# Side-chain requirements of a nanobody against a Novosphingobium E2 component

The target was the dihydrolipoamide acyltransferase (E2) component of a Novosphingobium pyruvate/2-oxoglutarate dehydrogenase complex, possibly a single domain of it, with the sequence: MAVEILLPQTTPTAQRDRVTRWFAHDGDTVREGEPLFALESGNNTIAAPASGVLKINASSDASYEVGTVLGYID

The starting binder was a 123-residue nanobody (VHH): QVQLQESGGGLVQAGSSLRLACAATGSTSKIFEMGWYRQAPGKQRGMVAIILTLGITDYADSVKGRFTISRDNAKNTVYLQMNSLKPEDTATYYCHALSWRFSGGRATVETYWGQGTQVTVSS

The site comprised the target's N-terminal strand around E4 and L6, a strand running from N44 to A47, and the loops holding P8, G33 to P35, G42, A48 and P49. The binder's CDR3 formed backbone hydrogen bonds with the first strand and also lay against the second. F32 of CDR1 rested on target I46 and A47, CDR2 covered target G33 to P35, and framework Y37 hydrogen-bonded to the backbone of target G42.

All structures and binding outcomes described here were computed, and none was measured. Each design was made from the best one so far, called the parent, and compared with it. Residues are numbered sequentially along each chain, without an antibody numbering scheme, and mutations always refer to the binder.

## CDR3 along the two target strands

Design 1 introduced G105->V, where the glycine had made a backbone hydrogen bond with target E4. Predicted binding was stronger, and this design became the parent. Valine kept the bond and added contact with target M1 and E4. The gain probably came from covering surface that glycine, with no side chain, could not reach.

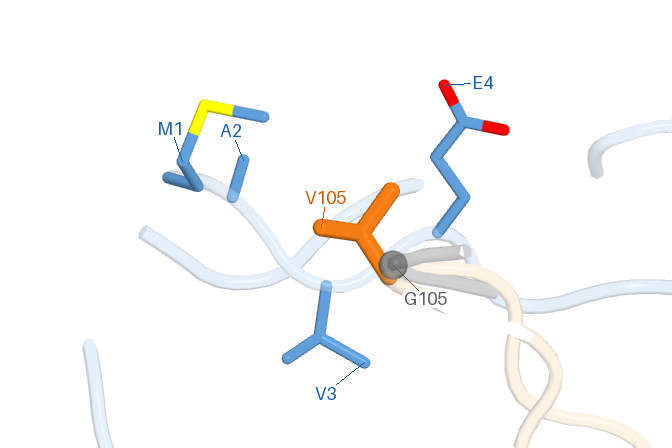
G105->V beside target M1, A2, V3 and E4, with the old side chain in gray, the new one in orange and target residues in blue. In every panel, a dashed line is a polar contact in that particular model; the text goes by what most predictions agree on, which may be fewer bonds.

In design 2, W100->K replaced a tryptophan that lay against target G33, A47, A48 and P49 and hydrogen-bonded to the A47 backbone. Predicted affinity decreased sharply, and the mutation was dropped. The binder could not be placed reliably. A flexible, charged lysine was presumably a poor substitute for a flat ring on this largely nonpolar patch.

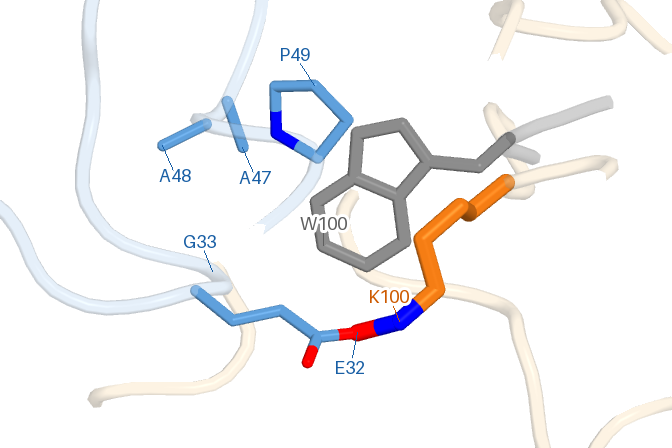
W100->K near target E32, G33, A47, A48 and P49.

Design 3 combined V105->W and R106->E. The valine had contacted target M1 and E4, while the arginine had lain along target E4 and L6 and formed a salt bridge with E4. The pair ranked far lower and was discarded. No dependable pose emerged. Placing a negative charge beside target E4 was a plausible cause, although the bulk of the tryptophan could also have contributed.

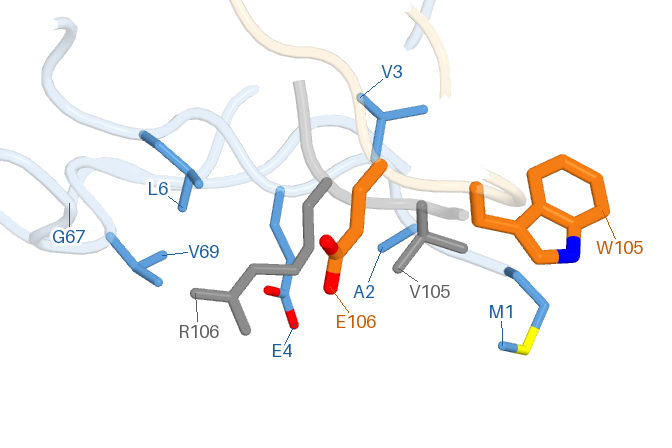
V105->W and R106->E, laid onto the parent's pose, with target M1 to E4, L6, G67 and V69.

Design 4 made W100->S, again changing the ring that spanned target G33 and A47 to P49. This was predicted to be very harmful, so tryptophan stayed. The binding mode was once more uncertain. Serine is small and uncharged, which suggested that losing the ring mattered regardless of any charge introduced.

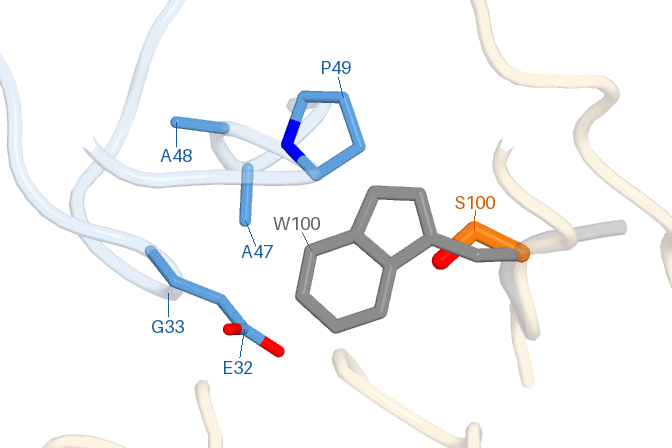
W100->S, laid onto the parent's pose, with target E32, G33, A47, A48 and P49.

## CDR2 and the positions around CDR3

Design 5 carried I56->V, S103->Y and V105->R. I56 had rested on target P35, S103 had no consistent partner, and V105 had met target M1 and E4. Predicted affinity increased, and all three mutations were carried forward. V56 still reached P35, Y103 made no lasting contact, and R105 retained the M1 contact and the backbone bond to E4. Arginine may have suited the acidic surroundings, but no salt bridge appeared at 105, and the contacts did not explain the gain.

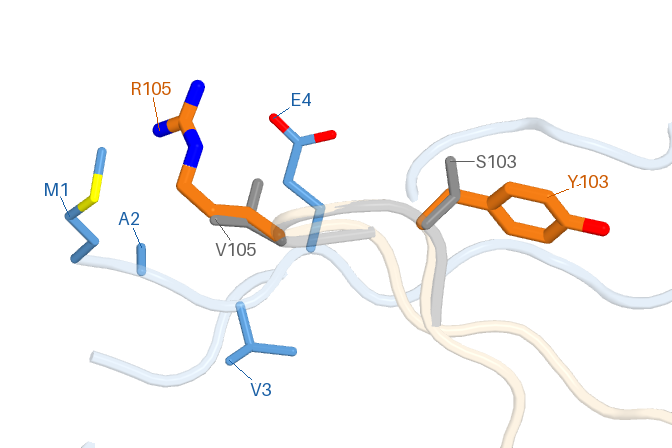
V105->R and S103->Y, with target M1, A2, V3 and E4.

Design 6 paired L52->T with R105->E. The leucine had covered target P35 and T45, and the arginine had touched target M1 and bonded to the E4 backbone. Predicted binding was much weaker, and neither was kept. E105 preserved those contacts, but T52 lost its hold on the target. Binder V56 also left P35, and W100 exchanged target G33 for I46. Loosened CDR2 packing, repulsion near target E4, or both could have been responsible.

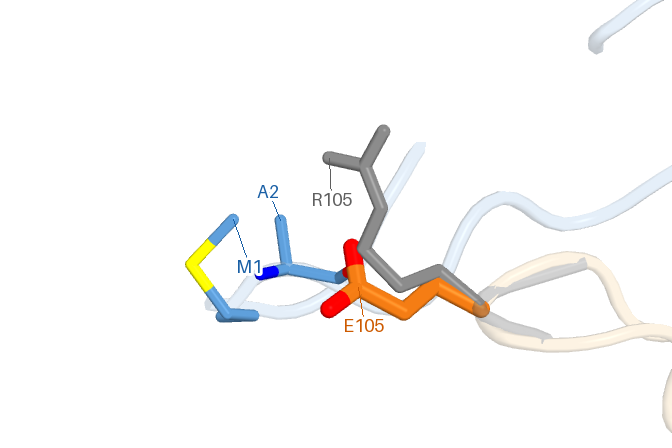
R105->E beside target M1 and A2.

In design 7, L98->T shortened a side chain that had leaned on target N44. The design ranked lower and was set aside. Threonine only grazed N44, so leucine's extra reach was probably what had filled this part of the interface.

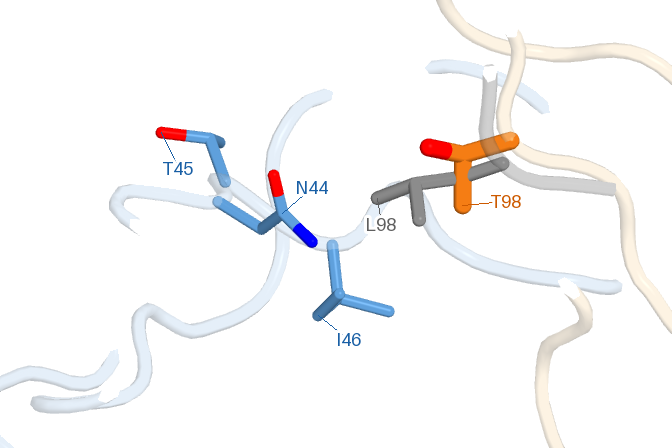
L98->T with target N44, T45 and I46.

Design 8 restored the starting residue with V56->I, at the contact with target P35. The reversion was predicted to be harmless but of no benefit, and valine remained. Isoleucine met P35 just as valine had. The gain in design 5 was therefore more likely to have come from position 103, position 105 or both.

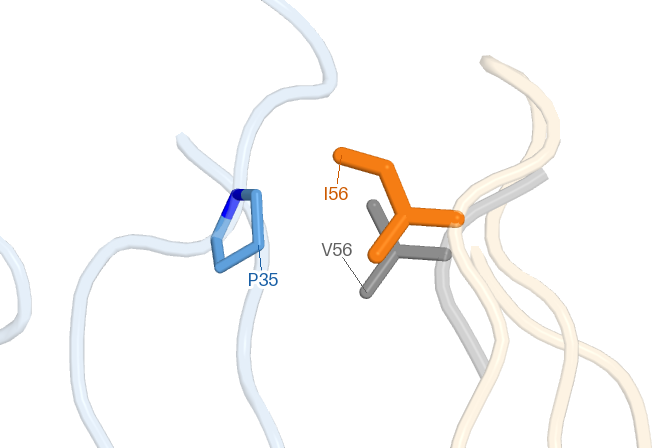
V56->I beside target P35.

Design 9 brought together I50->F, W100->L and T111->S. I50 had only brushed target T45, and T111 had been similarly marginal at target Q9 and T10, whereas W100 had covered target G33 and A47 to P49. Predicted affinity decreased greatly, leaving the parent in place. S111 gained a hydrogen bond to the Q9 backbone, but F50 found no stable partner, L100 reached only P49, and binder V56 lost target P35. Removal of the ring at 100 fitted the earlier results, though it was not isolated here.

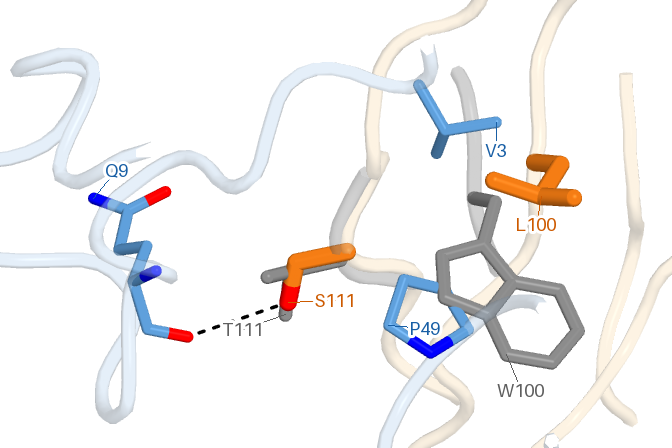
W100->L and T111->S, with the old binder laid onto the new pose, near target V3, Q9 and P49.

## The surface from target N44 to P49

Design 10 made F32->L and F102->L, changing the phenylalanines that lay on target I46 and A47 and on target P49, respectively. Together they were predicted to be highly harmful and were rejected. The complex had no well-defined arrangement. Leucine preserved the nonpolar character, so the size or flatness of at least one ring probably mattered.

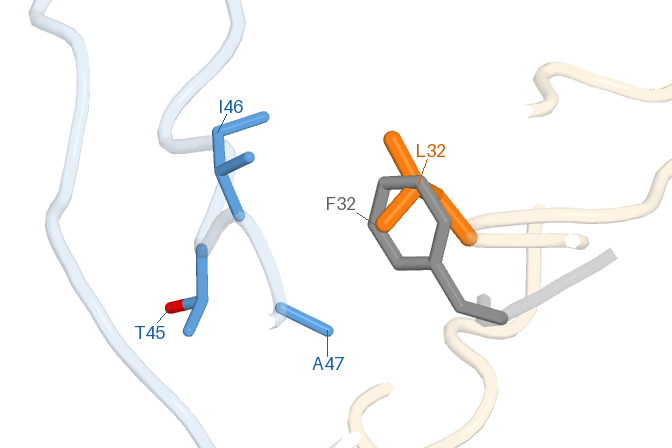
F32->L with target T45, I46 and A47.

Design 11 tested A107->G. The alanine had formed backbone hydrogen bonds with target E4 and L6 and had touched target P49. Predicted binding was far weaker, and alanine was retained. Glycine kept the backbone bonds but lost P49, while binder W100 traded target G33 for I46. The methyl group probably filled a small space against the proline, and glycine's flexibility may also have made the strand pairing more costly.

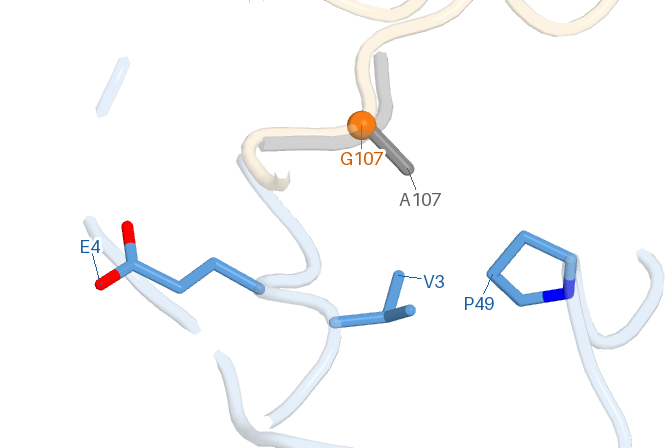
A107->G with target V3, E4 and P49.

Design 12 combined L98->Y, at the contact with target N44, and W100->F, at the contact with target G33 and A47 to P49. It ranked about level with the parent and was not adopted. Y98 hydrogen-bonded to N44 and lay against both N44 and target I46. F100 covered A47 to P49 but gave up G33 and the bond to the A47 backbone. The two mutations could each have been neutral, or their effects could have cancelled.

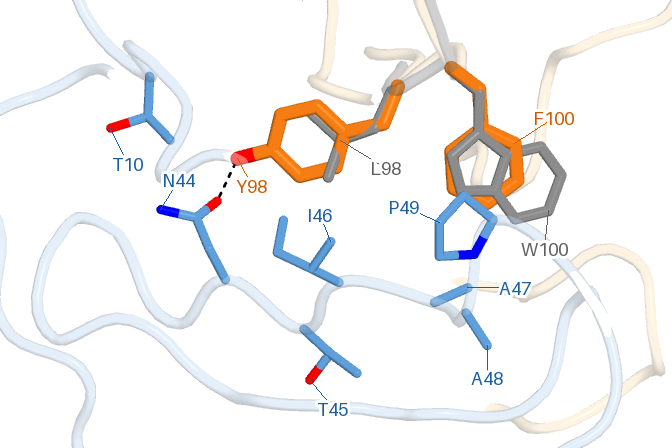
W100->F and L98->Y with target T10 and N44 to P49.

Design 13 applied W100->F alone to the same tryptophan over target G33 and A47 to P49. It was predicted to be helpful and became the parent. Phenylalanine again covered A47 to P49 without the hydrogen bond, so a smaller ring may simply have fitted better. Comparison with design 12 implied that tyrosine at 98 had offset this benefit, despite its additional contacts.

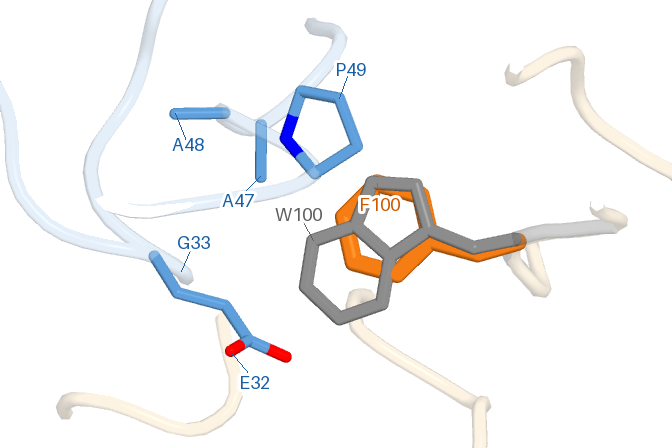
W100->F with target E32, G33, A47, A48 and P49.

In design 14, H96->K replaced a histidine that scarcely reached target N44. Predicted affinity was essentially unchanged, and histidine was kept. Lysine formed a hydrogen bond to N44, but its value may have been balanced by the cost of ordering a long side chain and stripping away its water.

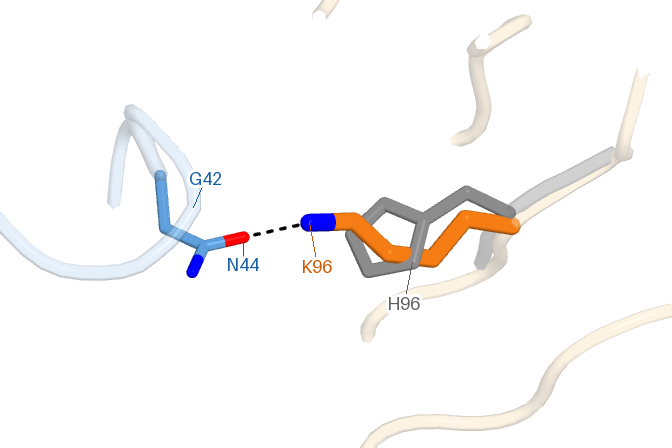
H96->K near target G42 and N44.

## The contacts at target E4 and around A47

Design 15 introduced R106->L, where arginine had lain across target E4 and L6 and paired with the charge of E4. The design ranked much lower, so arginine stayed. Leucine still contacted both residues but could not form the salt bridge. This pointed to the charge pair as the main contribution of R106 and offered a likely explanation for design 3.

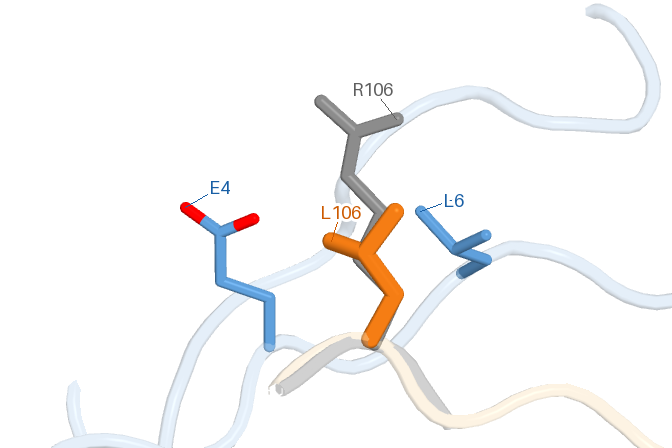
R106->L with target E4 and L6.

Design 16 joined F100->W and F102->T. F100 had covered target A47 to P49, and F102 had rested on P49. Predicted affinity decreased steeply, and both were discarded. W100 regained its bond to the A47 backbone and also touched target I46, whereas T102 made no sustained contact. Because the step between tryptophan and phenylalanine had been smaller in design 13, losing the ring at 102 probably added to the penalty.

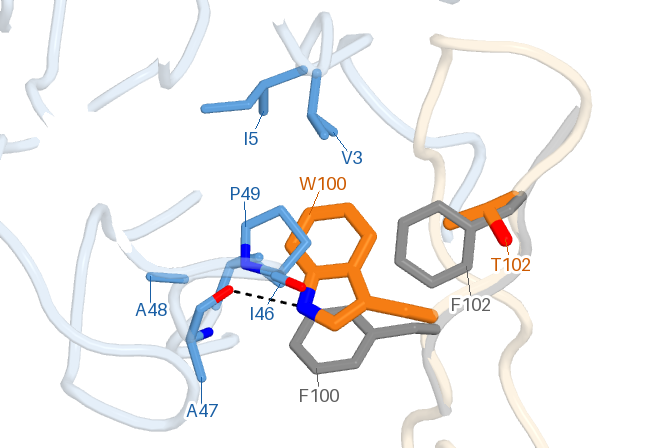
F100->W and F102->T with target V3, I5 and I46 to P49.

Design 17 carried L54->V and F100->H. The leucine had touched target G33 and E34, and the phenylalanine target A47 to P49. Predicted binding was stronger, making this the new parent. V54 retained only G33, while H100 lay on A47 and P49 and hydrogen-bonded to the A47 backbone. Histidine may have combined the fit of a compact ring with the polar contact that tryptophan had supplied, although the two mutations were not tested separately.

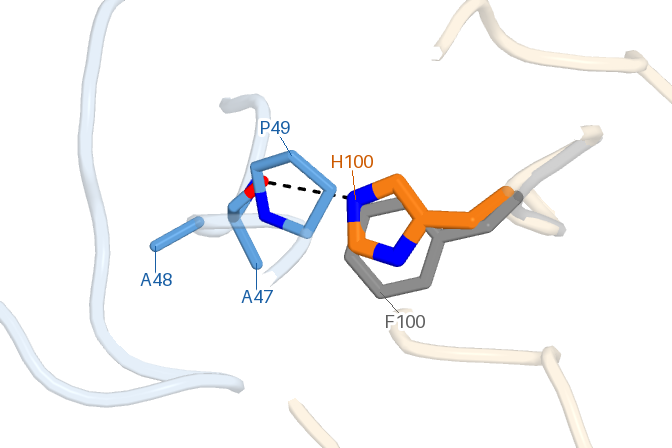
F100->H with target A47, A48 and P49.

Design 18 made H100->W, exchanging the ring that contacted target A47 and P49 and bonded to the A47 backbone. This was predicted to be harmful, and histidine remained. Tryptophan kept those interactions and added target A48, so lost contacts could not account for the result. As in design 13, the smaller ring appeared to suit the site better.

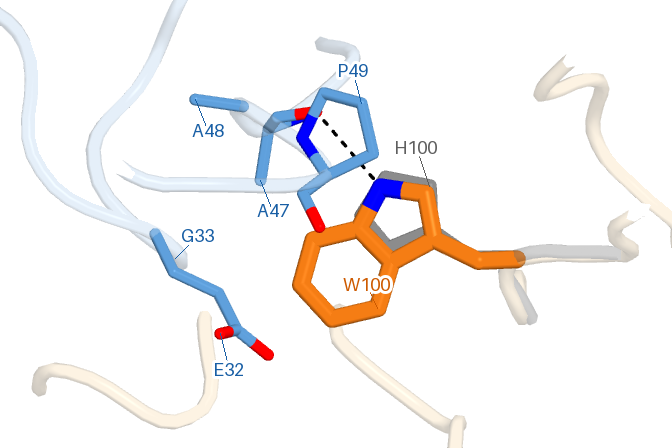
H100->W with target E32, G33, A47, A48 and P49.

In design 19, R106->V replaced the arginine that covered target L6 and formed the salt bridge with target E4. Predicted binding was much weaker, and the parent stood. No convincing pose was obtained. Valine lacked the charge, like leucine, and was shorter still, so it probably supplied neither the salt bridge nor the same packing.

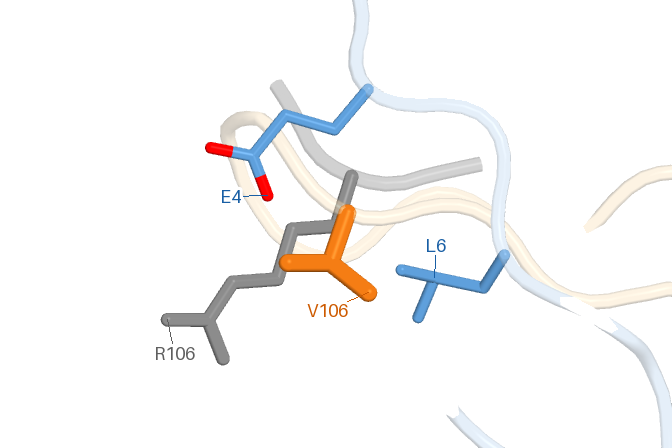
R106->V, laid onto the parent's pose, with target E4 and L6.

## What the predictions favored at this site

Design 17 was the best overall. It ranked far higher than the starting nanobody, and its interface was predicted with confidence. It differed from the start by L54->V, I56->V, W100->H, S103->Y and G105->R, giving the sequence: QVQLQESGGGLVQAGSSLRLACAATGSTSKIFEMGWYRQAPGKQRGMVAIILTVGVTDYADSVKGRFTISRDNAKNTVYLQMNSLKPEDTATYYCHALSHRFYGRRATVETYWGQGTQVTVSS

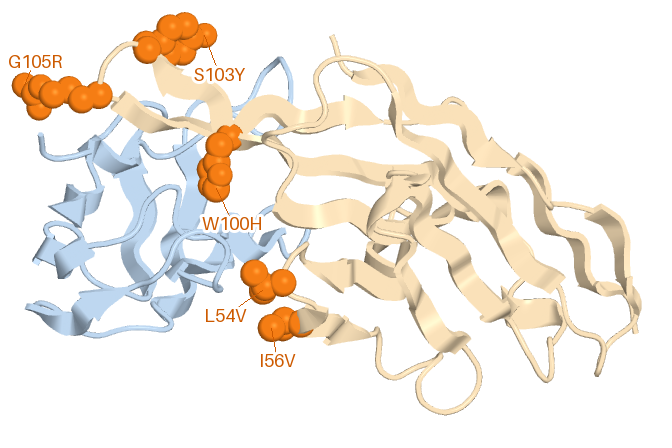
The final complex, with the target in pale blue, the binder in pale orange and side chains that differ from the start as orange spheres.

The predictions favored a CDR3 paired with the target's N-terminal strand through the backbone of binder residues 105 and 107. Along this stretch they called for arginine at 106 to meet target E4, alanine at 107 to touch target P49, and a side chain at 105, such as valine or arginine, to reach target M1.

Over target A47 to P49, they favored a compact aromatic ring at binder position 100, with both phenylalanine and histidine ranking above tryptophan. Leucine suited position 98 against target N44. Binder F32, F102 and L52 appeared worth preserving, although each was changed only alongside another mutation, and position 56 accepted valine or isoleucine on target P35. Binder Y37 and V109 contacted the target but were never varied.

The changes to avoid, according to the predictions, were removing the ring at 100, the positive charge at 106 or the methyl group at 107, and shortening 98. Acidic residues near target E4 were also suspect, though tested only in combination. Extra hydrogen bonds to target N44 brought no predicted gain, so this surface seemed to reward well-fitted side chains and the charge pair with E4 more than added contacts.